A glutamate on a helix of our target, a bacterial HEAT repeat-containing protein, marks the site where a nanobody brings together aromatic rings and a lysine. Every structure and binding effect here is a model prediction, and experiments might show something different.

Target: MKMSEDAADNVRLAFVWACENIATNAPEIFCERLDLFYRLMQDKSERVRREAPEMFRVMGKRKPEYVLPYLEKLQRFAAHDSNPVVRIHSAGAIRITKKALEVNGHAADN

Starting nanobody: QVQLQESGGGLVQAGGSLRLSCAASGTTLSRYYTGWYRQAPGKEREFVATISGKGATKYADSVKGRFTISRDNAKNTVYLQMNSLKPEDTAVYYCAVIRLRGSLIQYWGQGTQVTVSS

Here is the predicted structure of the unmutated complex.
């Protein structure tokens, strides 16, 4: 049974936390698996949904190009999710990803 | 209004090459972060390659050494040269232009299909 699909929300939450810690030092492991964390943003558990966008913040800092396809989805969560922590964490992921893109290339068209 | 038109996709045997083009109107590509992304069936869109306005390039690990992004400023066109193609490269390829000033805004093309047969 995969931890990301476990019925117990404590196990799924622990999975997200472990992935965040690993991604801080080895983000390449998750570059092509961000779909897992997008699914966890839609999890039944509020505790899991509140934490899942933090994975996008961690990945957005180091691998912003991989996060770009998810930014429109994150913008919808940041603007419209009923949970204020989901809104704050999603907005943070967007902001960090944008800052990292600015560092990686032409920052402004101004 | 920004318009992006991809072309150059098609069917190719493994080991072969294709060059994708993305012609832009309504914006100047050299002022923006631009790139190529791809979407295989049942998967989310994923990063392939980007080029900054000053010409700095980045590549996904899965394509490094095989793919090259470039830009022709006079034609306002970005290219993706894809060599040593593998069946795993089969996907719809999208051109993207990212405007970072103010709110983050993303413009995407319609996509072009690349199919690599074994």
């Amino acid at each position: 049974m995969k931890m990301s699909e476990d019925a117990a929300d404590n196990v799924r939450l622990a999975f997200v936390w472990a992935c965040e810690n690993i991604a801080t030092n080895a983000p390449e492991i998750f570059c092509e698996r961000l779909d897992l964390f997008y699914r966890l943003m839609q999890d039944k558990s509020e505790r899991v949904r509140r934490e899942a966008p933090e994975m996008f913040r961690v990945m957005g800092k180091r691998k912003p190009e991989y996060v770009l396809p998810y930014l429109e989805k994150l913008q919808r969560f940041a603007a419209h999710d009923s949970n204020p922590v989901v809104r704050i964490h999603s907005a943070g992921a967007i902001r960090i990803t944008k800052k990292a893109l600015e560092v990686n290339g032409h920052a402004a068209d101004n | 209004q920004v318009q992006l038109q991809e072309s150059g996709g098609g069917l190719v045997q493994a080991g072969g090459s294709l060059r994708l083009s993305c012609a832009a109107s309504g914006t100047t590509l050299s002022r923006y972060y631009t790139g190529w992304y791809r979407q295989a069936p049942g998967k989310e869109r994923e990063f392939v390659a980007t080029i900054s306005g000053k010409g700095a390039t980045k590549y996904a690990d899965s394509v490094k050494g095989r793919f090259t992004i470039s830009r022709d400023n006079a034609k306002n066109t970005v290219y993706l040269q894809m060599n040593s193609l593998k069946p795993e490269d089969t996907a719809v390829y999208y051109c993207a232009v990212i405007r970072l000033r103010g709110s983050l805004i993303q413009y995407w093309g319609q996509g072009t299909q690349v199919t690599v047969s074994s």

That glutamate is target Glu65. Numbering runs sequentially along each chain, not by an antibody scheme. Every mutation is in the nanobody, and each round is judged against the parent, the best design so far.

Problem. Ser52, in CDR2, rests against target Gly105. Should we expect p.Ser52Leu to leave binding intact, or change it?

Solution. Leave it intact, by prediction, so the parent stays. Leucine meets target Ala108 instead, perhaps trading one small contact for another.

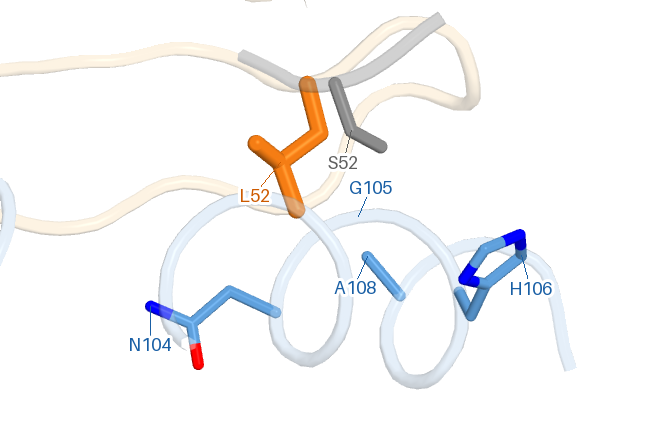
The p.Ser52Leu site, with the old side chain gray, the new one orange, and target residues, including Gly105 and Ala108, blue. Each close-up shows one of several predicted models, with close polar atoms joined by dashes; the text counts only contacts that most of the models share.

Problem. Leu100, in CDR3, touches target Lys98, Leu101 and Glu102, and its backbone hydrogen-bonds to that lysine. Does p.Leu100Asp lose affinity?

Solution. Yes, predicted affinity falls. The hydrogen bond and the target Leu101 contact disappear. Aspartate also puts a negative charge beside target Glu102, which probably repels it.

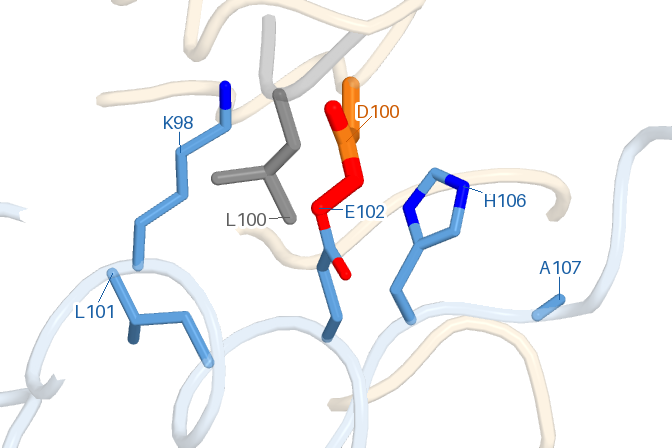
The p.Leu100Asp site with target Lys98, Leu101 and Glu102.

Problem. Ile105, in CDR3, has no lasting contact with the target. Up, down, or flat: how does p.Ile105Arg affect binding?

Solution. Up, in the prediction, and this becomes the parent. Arginine finds no steady partner either, but neighbouring Gln106 gains a hydrogen bond to the backbone of target Leu68, suggesting an indirect effect through the loop.

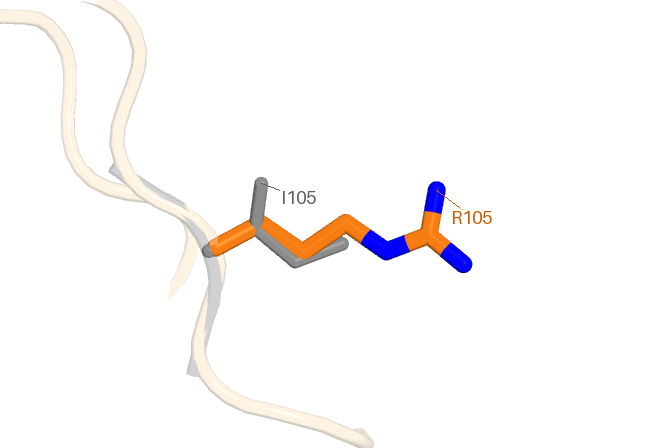
The p.Ile105Arg site, with no target residue near enough to draw.

Problem. Ser52 hydrogen-bonds to target Gly105, CDR2's Lys58 forms a salt bridge with target Glu65, and CDR3's Leu104 touches target Leu71. Is p.Ser52Arg/p.Lys58Ser/p.Leu104Ser predicted to be the better binder?

Solution. No, predicted worse. The nanobody shifts, and Arg52 touches target Gly105 without the hydrogen bond. Ser58 hydrogen-bonds to target Glu65, and Ser104 to target Gln75 and Lys98. These bonds may not repay the lost charge pair and hydrophobic bulk, though no single mutation can be blamed.

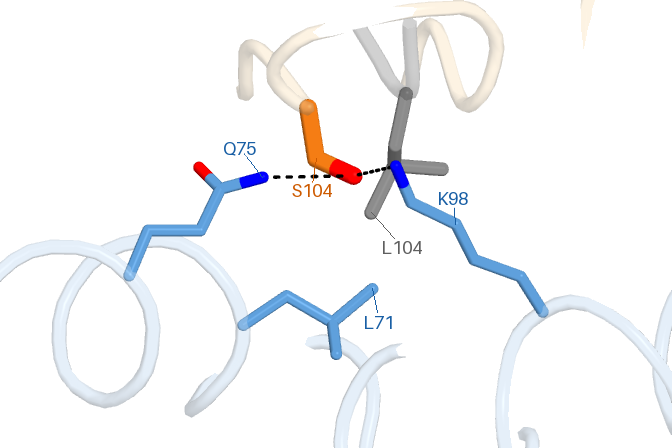
The p.Leu104Ser site with target Leu71, Gln75 and Lys98.

Problem. Gln106, in CDR3, hydrogen-bonds to the backbone of target Leu68. Should we expect p.Gln106Arg to preserve binding, or change it?

Solution. The predicted change is for the worse. Arginine reaches target Leu71 and pairs with target Glu72, but a salt bridge competing with water may be worth less than the bond it replaces.

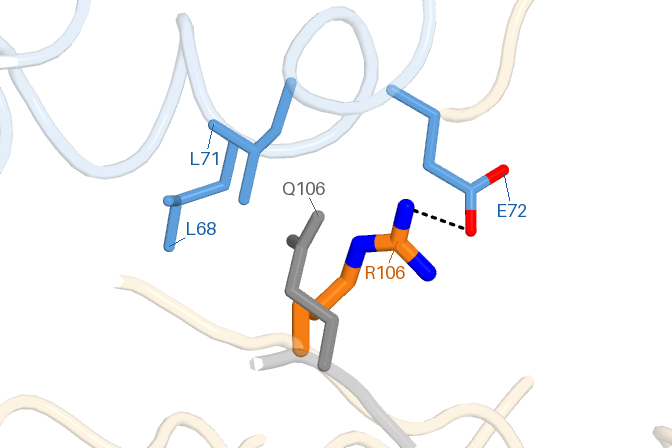
The p.Gln106Arg site with target Leu68, Leu71 and Glu72.

Problem. Tyr32 in CDR1 and Arg99 in CDR3 lack steady target contacts, while Thr50 in CDR2 grazes target Glu65. Does p.Tyr32Asn/p.Thr50Ile/p.Arg99Glu lose affinity?

Solution. No, it gains predicted affinity, and all three mutations enter the parent. Ile50 settles against target Glu65, while Asn32 and Glu99 remain unengaged. Binder Tyr33 switches its hydrogen bonding from that glutamate to the backbone of target Leu101 and Gly105. This rearrangement may help, but we cannot divide the credit.

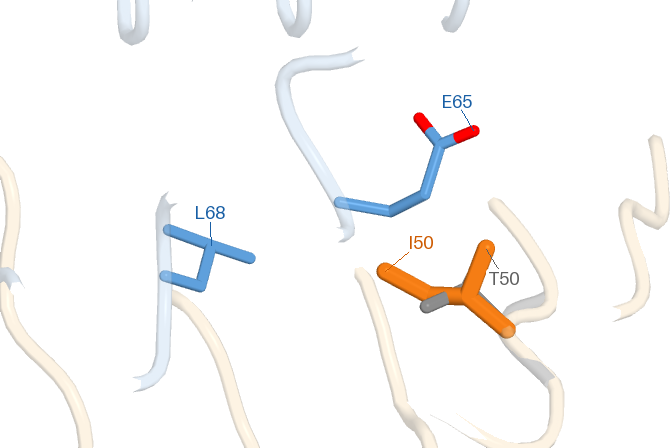
The p.Thr50Ile site with target Glu65 and Leu68.

Problem. In CDR2, Gly55 has no steady partner and Lys58 now only brushes target Glu65 and Asn104. In CDR3, the Gly102 backbone hydrogen-bonds to target Lys98. Up, down, or flat for p.Gly55Tyr/p.Lys58Arg/p.Gly102Gln?

Solution. Predicted binding goes far down. Arg58 pairs with target Glu65 and touches target Asn104, but neither Tyr55 nor Gln102 holds the target. Possibly one or both glycines allow loop shapes that larger residues resist.

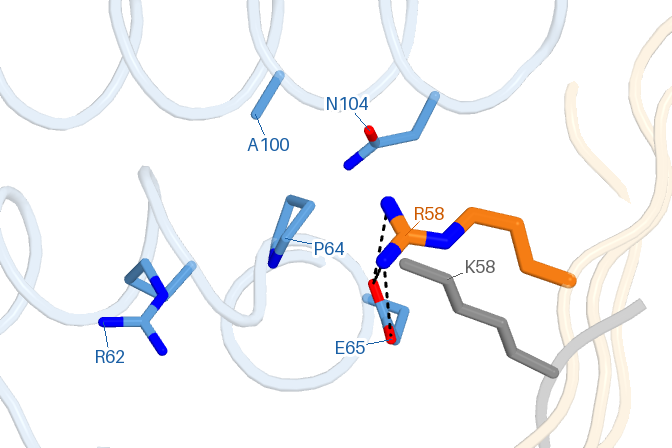
The p.Lys58Arg site with target Glu65 and Asn104.

Problem. Tyr33, in CDR1, lies against target Leu101 and Gly105 and hydrogen-bonds to their backbones. Arg101, in CDR3, has no steady contact. Is p.Tyr33Leu/p.Arg101Thr predicted to bind better?

Solution. No, predicted worse. Leu33 moves to target Leu68 and His106, and Thr101 stays unengaged. The nanobody shifts, bringing framework Glu44 against target residues Arg33 to Asp35 while CDR3 loses contacts with target Lys98 and Glu102, a likely cost.

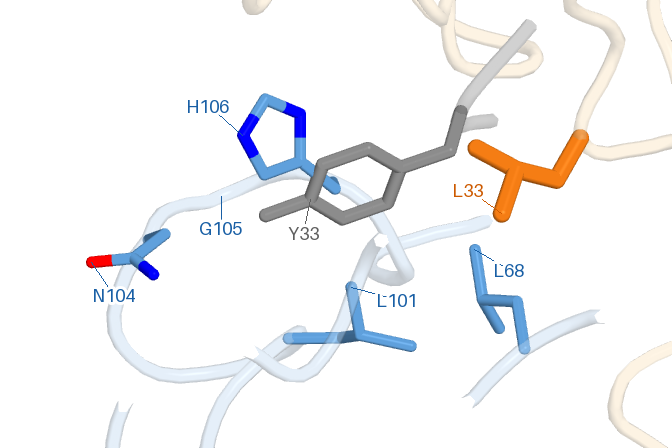
The p.Tyr33Leu site with target Leu68, Leu101, Gly105 and His106.

Problem. Now take p.Tyr33Leu alone, removing the same ring from target Leu101 and Gly105. Should binding stay intact, or change?

Solution. It is predicted to worsen. The same shift and contacts appear, so replacing the tyrosine suffices to cause them in this parent, without p.Arg101Thr.

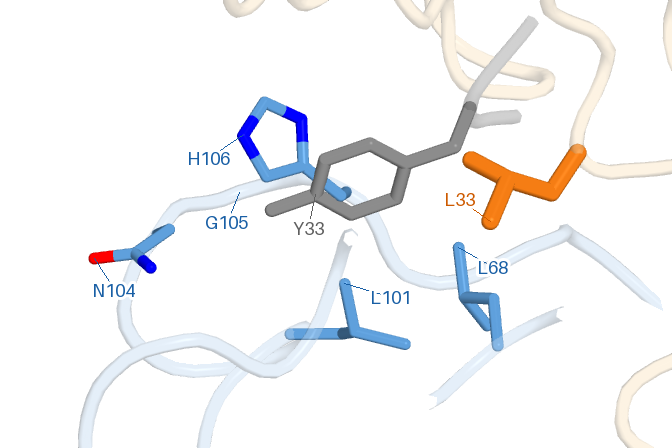
The lone p.Tyr33Leu mutation with target Leu68, Leu101, Gly105 and His106.

Problem. The parent still has Tyr33 on target Leu101 and Gly105, and Ile50 on target Glu65. Does p.Tyr33Leu/p.Ile50Thr lose affinity?

Solution. No, predicted affinity rises, and we adopt both mutations. Leu33 sits on target Leu101 and Gly105, while the restored Thr50 skims target Glu65. Framework Tyr37 gains packing against target Glu65 and Leu68, although CDR3 gives up some contacts. Only position 50 differs from the previous variant, so the smaller threonine may give leucine room to settle. A mutation's value can depend on its neighbours.

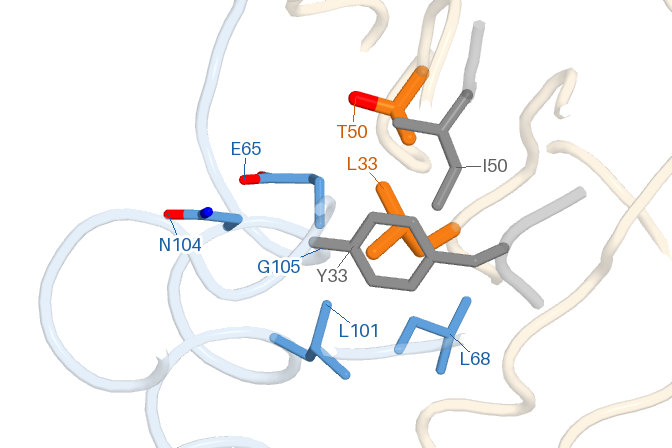
The p.Tyr33Leu/p.Ile50Thr pair with target Glu65, Leu68, Leu101 and Gly105.

Problem. Leu100 now leans on target Gly105 and His106. Does p.Leu100Asn send binding up, down, or leave it flat?

Solution. Down, as modelled. Asparagine hydrogen-bonds to target Glu102, but binder Leu33 leaves target Leu101, and binder Ser103 loses its bond to target Lys98. Even uncharged, a polar group seems a poor substitute for leucine's packing.

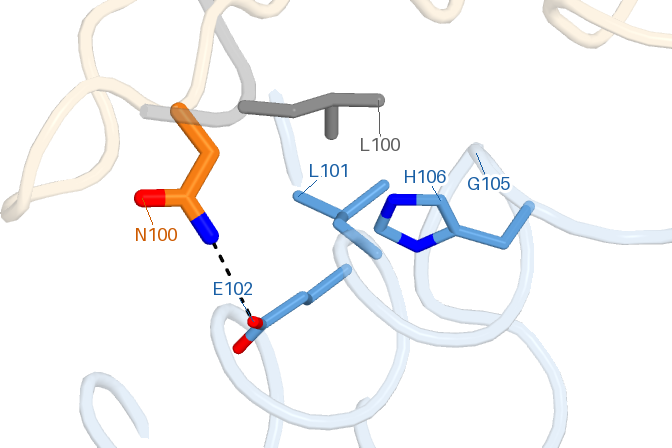
The p.Leu100Asn site with target Glu102, Gly105 and His106.

Problem. Ser103, in CDR3, makes a backbone hydrogen bond to target Lys98. Is p.Ser103Asn predicted to be the better binder?

Solution. No, predicted comparable, and the parent stays. The bond survives, presumably because it does not involve the serine side chain.

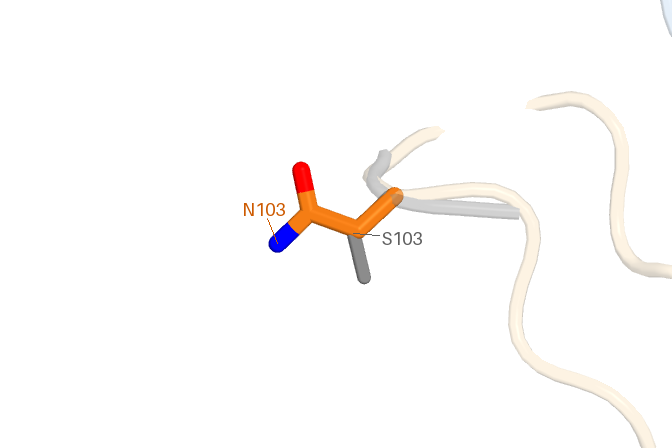
The p.Ser103Asn site, with no target residue near enough to draw.

Problem. Leu33 touches target Leu101 and Gly105, CDR2's Thr57 grazes target Asn110, and Leu104 lies against target Lys98 and Glu102. Should we expect p.Leu33Lys/p.Thr57Gly/p.Leu104Ser to leave binding intact?

Solution. No, predicted binding is much worse. Lys33 pairs with target Glu65, Gly57 has no steady contact, and Ser104 stays on target Lys98 while hydrogen-bonding to target Glu102. Meanwhile CDR2 loses its bonds to the backbone of target Gly105 and Ala107, which may outweigh the new polar contacts.

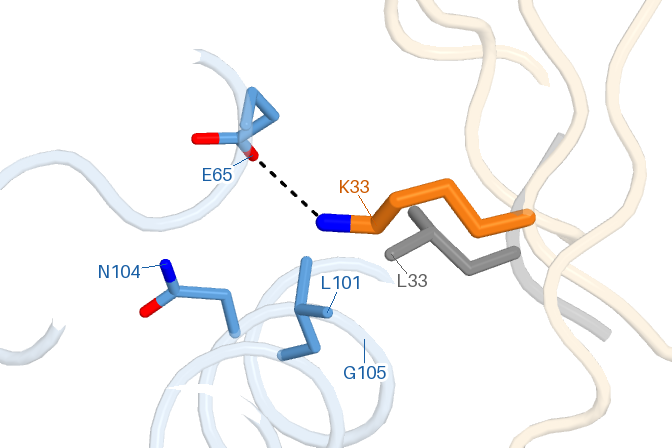
The p.Leu33Lys site with target Glu65, Leu101 and Gly105.

Problem. In this parent, Lys58 forms a salt bridge with target Glu65. Does p.Lys58Val lose affinity?

Solution. Yes, a loss is predicted. Short, uncharged valine scarcely reaches the glutamate, and binder Lys54 slips off target Ala107. This single mutation suggests that the charge pair matters.

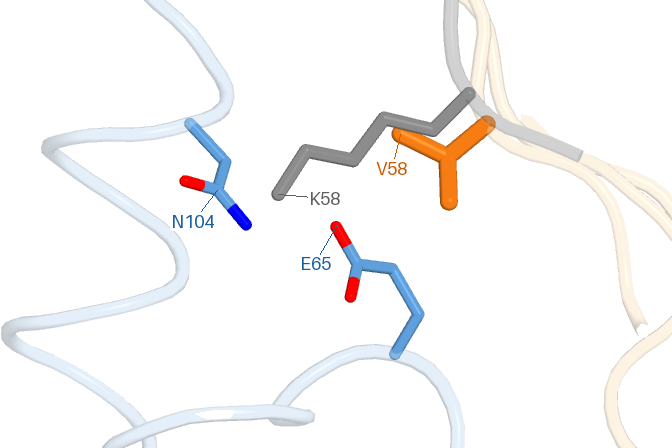
The p.Lys58Val site with target Glu65 and Asn104.

Problem. Ser52 touches target Gly105 and hydrogen-bonds to the backbone of target Ala107. CDR2's Lys54 lies along target Ala107 and Ala108, and the Ser103 backbone holds target Lys98. Up, down, or flat for p.Ser52Phe/p.Lys54Ser/p.Ser103Val?

Solution. Sharply down, by prediction. Phe52 meets target Asn104 and Gly105, Ser54 meets target Ala108 and Asp109, and Val103 lets go. Binder Gly53 loses its backbone bond with target Gly105, so a displaced CDR2 may be part of the cause.

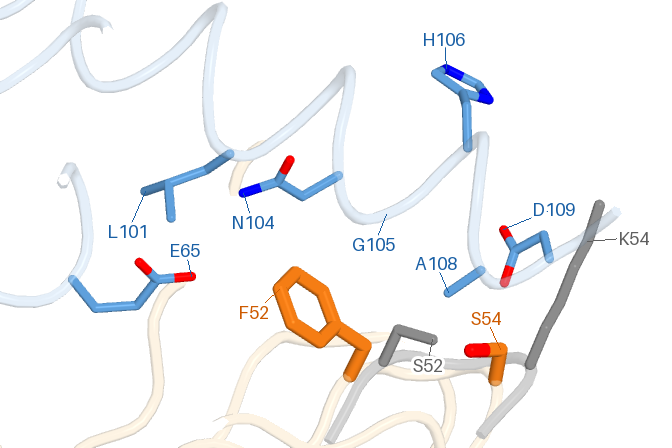
The p.Ser52Phe/p.Lys54Ser pair with target Asn104, Gly105, Ala108 and Asp109.

Problem. Return to Ser103 and its backbone bond with target Lys98. Is p.Ser103Phe predicted to bind better?

Solution. No, predicted about equal, so we keep serine. The bond persists even with a large ring, which probably points away from the target.

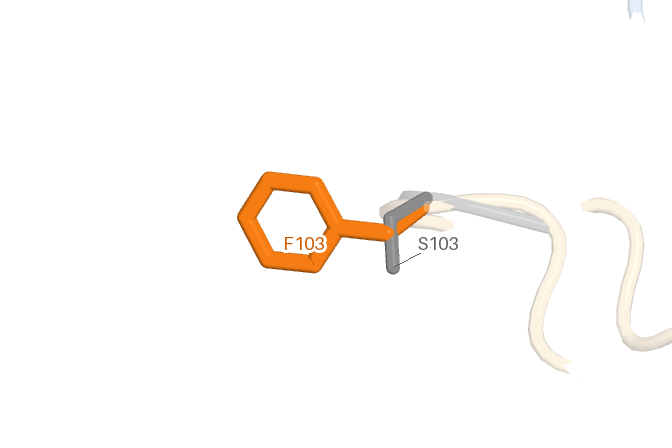
The p.Ser103Phe site, with no target residue near enough to draw.

Problem. Leu100 rests on target Gly105 and His106. Should we expect p.Leu100Ile to leave binding intact, or change it?

Solution. Change it for the worse, in the prediction. Isoleucine lies on target Lys98, Leu101 and Glu102, and CDR3 gains other contacts, but binder Leu33 and Ser52 lose their packing against target Gly105. Both isomers are hydrophobic, so branching closer to the backbone is the likely difficulty.

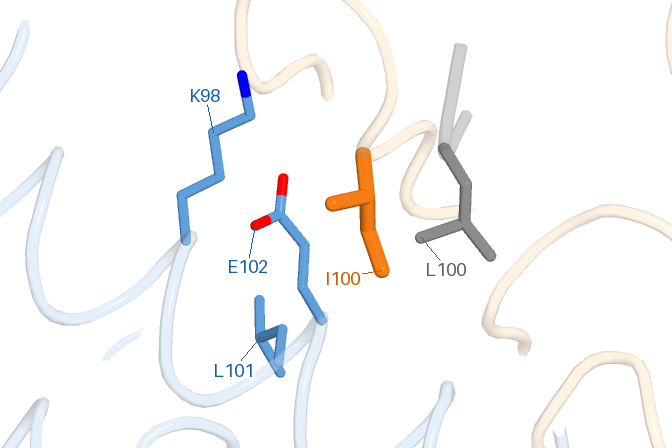
The p.Leu100Ile site, with the old binder laid onto the new pose, beside target Lys98, Leu101 and Glu102.

Problem. Leu33 covers target Leu101 and Gly105, Thr50 skims target Glu65, and Ser52 holds target Gly105 and Ala107. Does p.Leu33Ser/p.Thr50Tyr/p.Ser52Gln lose affinity?

Solution. Yes, the predicted loss is large. The nanobody cannot be placed reliably on the target, so we have no contacts to explain why.

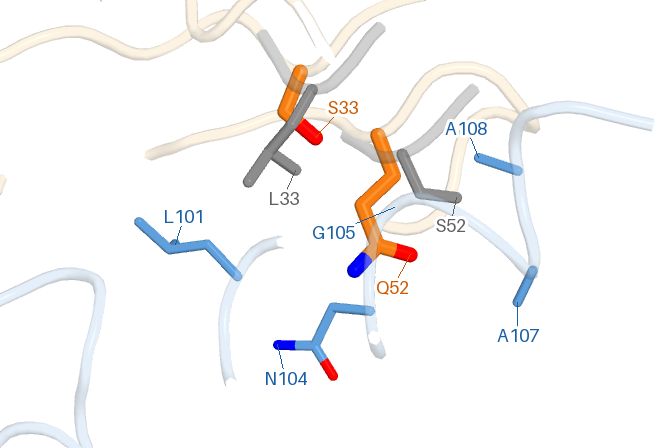
The p.Leu33Ser/p.Ser52Gln pair with target Leu101, Gly105 and Ala107.

Problem. Ser52 touches target Gly105 and bonds to target Ala107, against which CDR2's Ala56 also rests. Up, down, or flat for p.Ser52Gln/p.Ala56Val?

Solution. Far down, as computed. Gln52 only brushes target Asn104, Gly105 and Ala108, and Val56 has no steady contact. Binder Leu33 loses its packing and binder Gly53 its backbone bond. Together, the larger side chains may crowd a close-fitting loop.

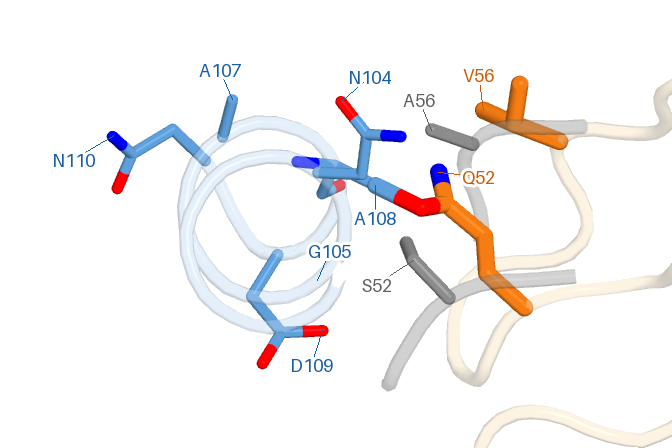
The p.Ser52Gln/p.Ala56Val pair with target Asn104, Gly105, Ala107 and Ala108.

The best design comes from round ten and carries p.Tyr32Asn/p.Tyr33Leu/p.Arg99Glu/p.Ile105Arg, with position 50 back at threonine. Its interface is confidently modelled, and it is predicted to bind far better than the start.

Final nanobody: QVQLQESGGGLVQAGGSLRLSCAASGTTLSRNLTGWYRQAPGKEREFVATISGKGATKYADSVKGRFTISRDNAKNTVYLQMNSLKPEDTAVYYCAVIELRGSLRQYWGQGTQVTVSS

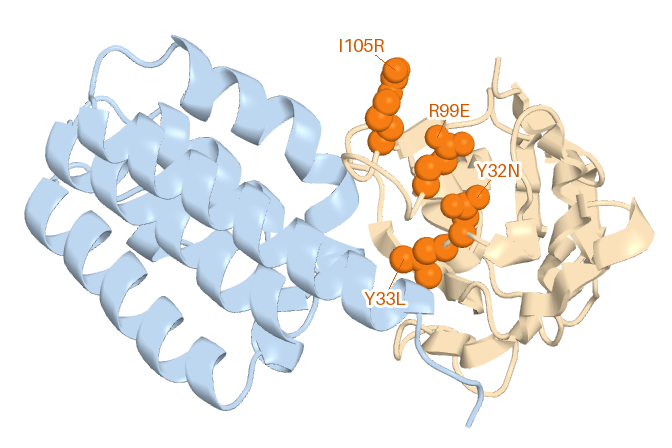
The final complex, with the target pale blue, the binder pale orange, and side chains that differ from the start as orange spheres.

So what does this target want? Around its Glu65, the predictions favor a long, positive Lys58 on the binder. Against target Leu101, Gly105 and His106, they favor two binder leucines: Leu33, provided Thr50 accompanies it, and Leu100, where aspartate, asparagine and even isoleucine fall short. The untested framework residues Tyr37, Phe47 and Trp108 supply aromatic packing along the target helix from Glu65 to Pro69.

The predictions also favor a CDR2 whose Ser52 and Gly53 hydrogen-bond to the target backbone. In CDR3, they prefer Arg105, apparently for an indirect effect, and glutamine over arginine at 106, while position 103 accepts the substitutions that keep its backbone bond. They disfavor the combinations that add bulk to CDR2, replace loop glycines or swap interface leucines for polar residues, even when a new salt bridge appears.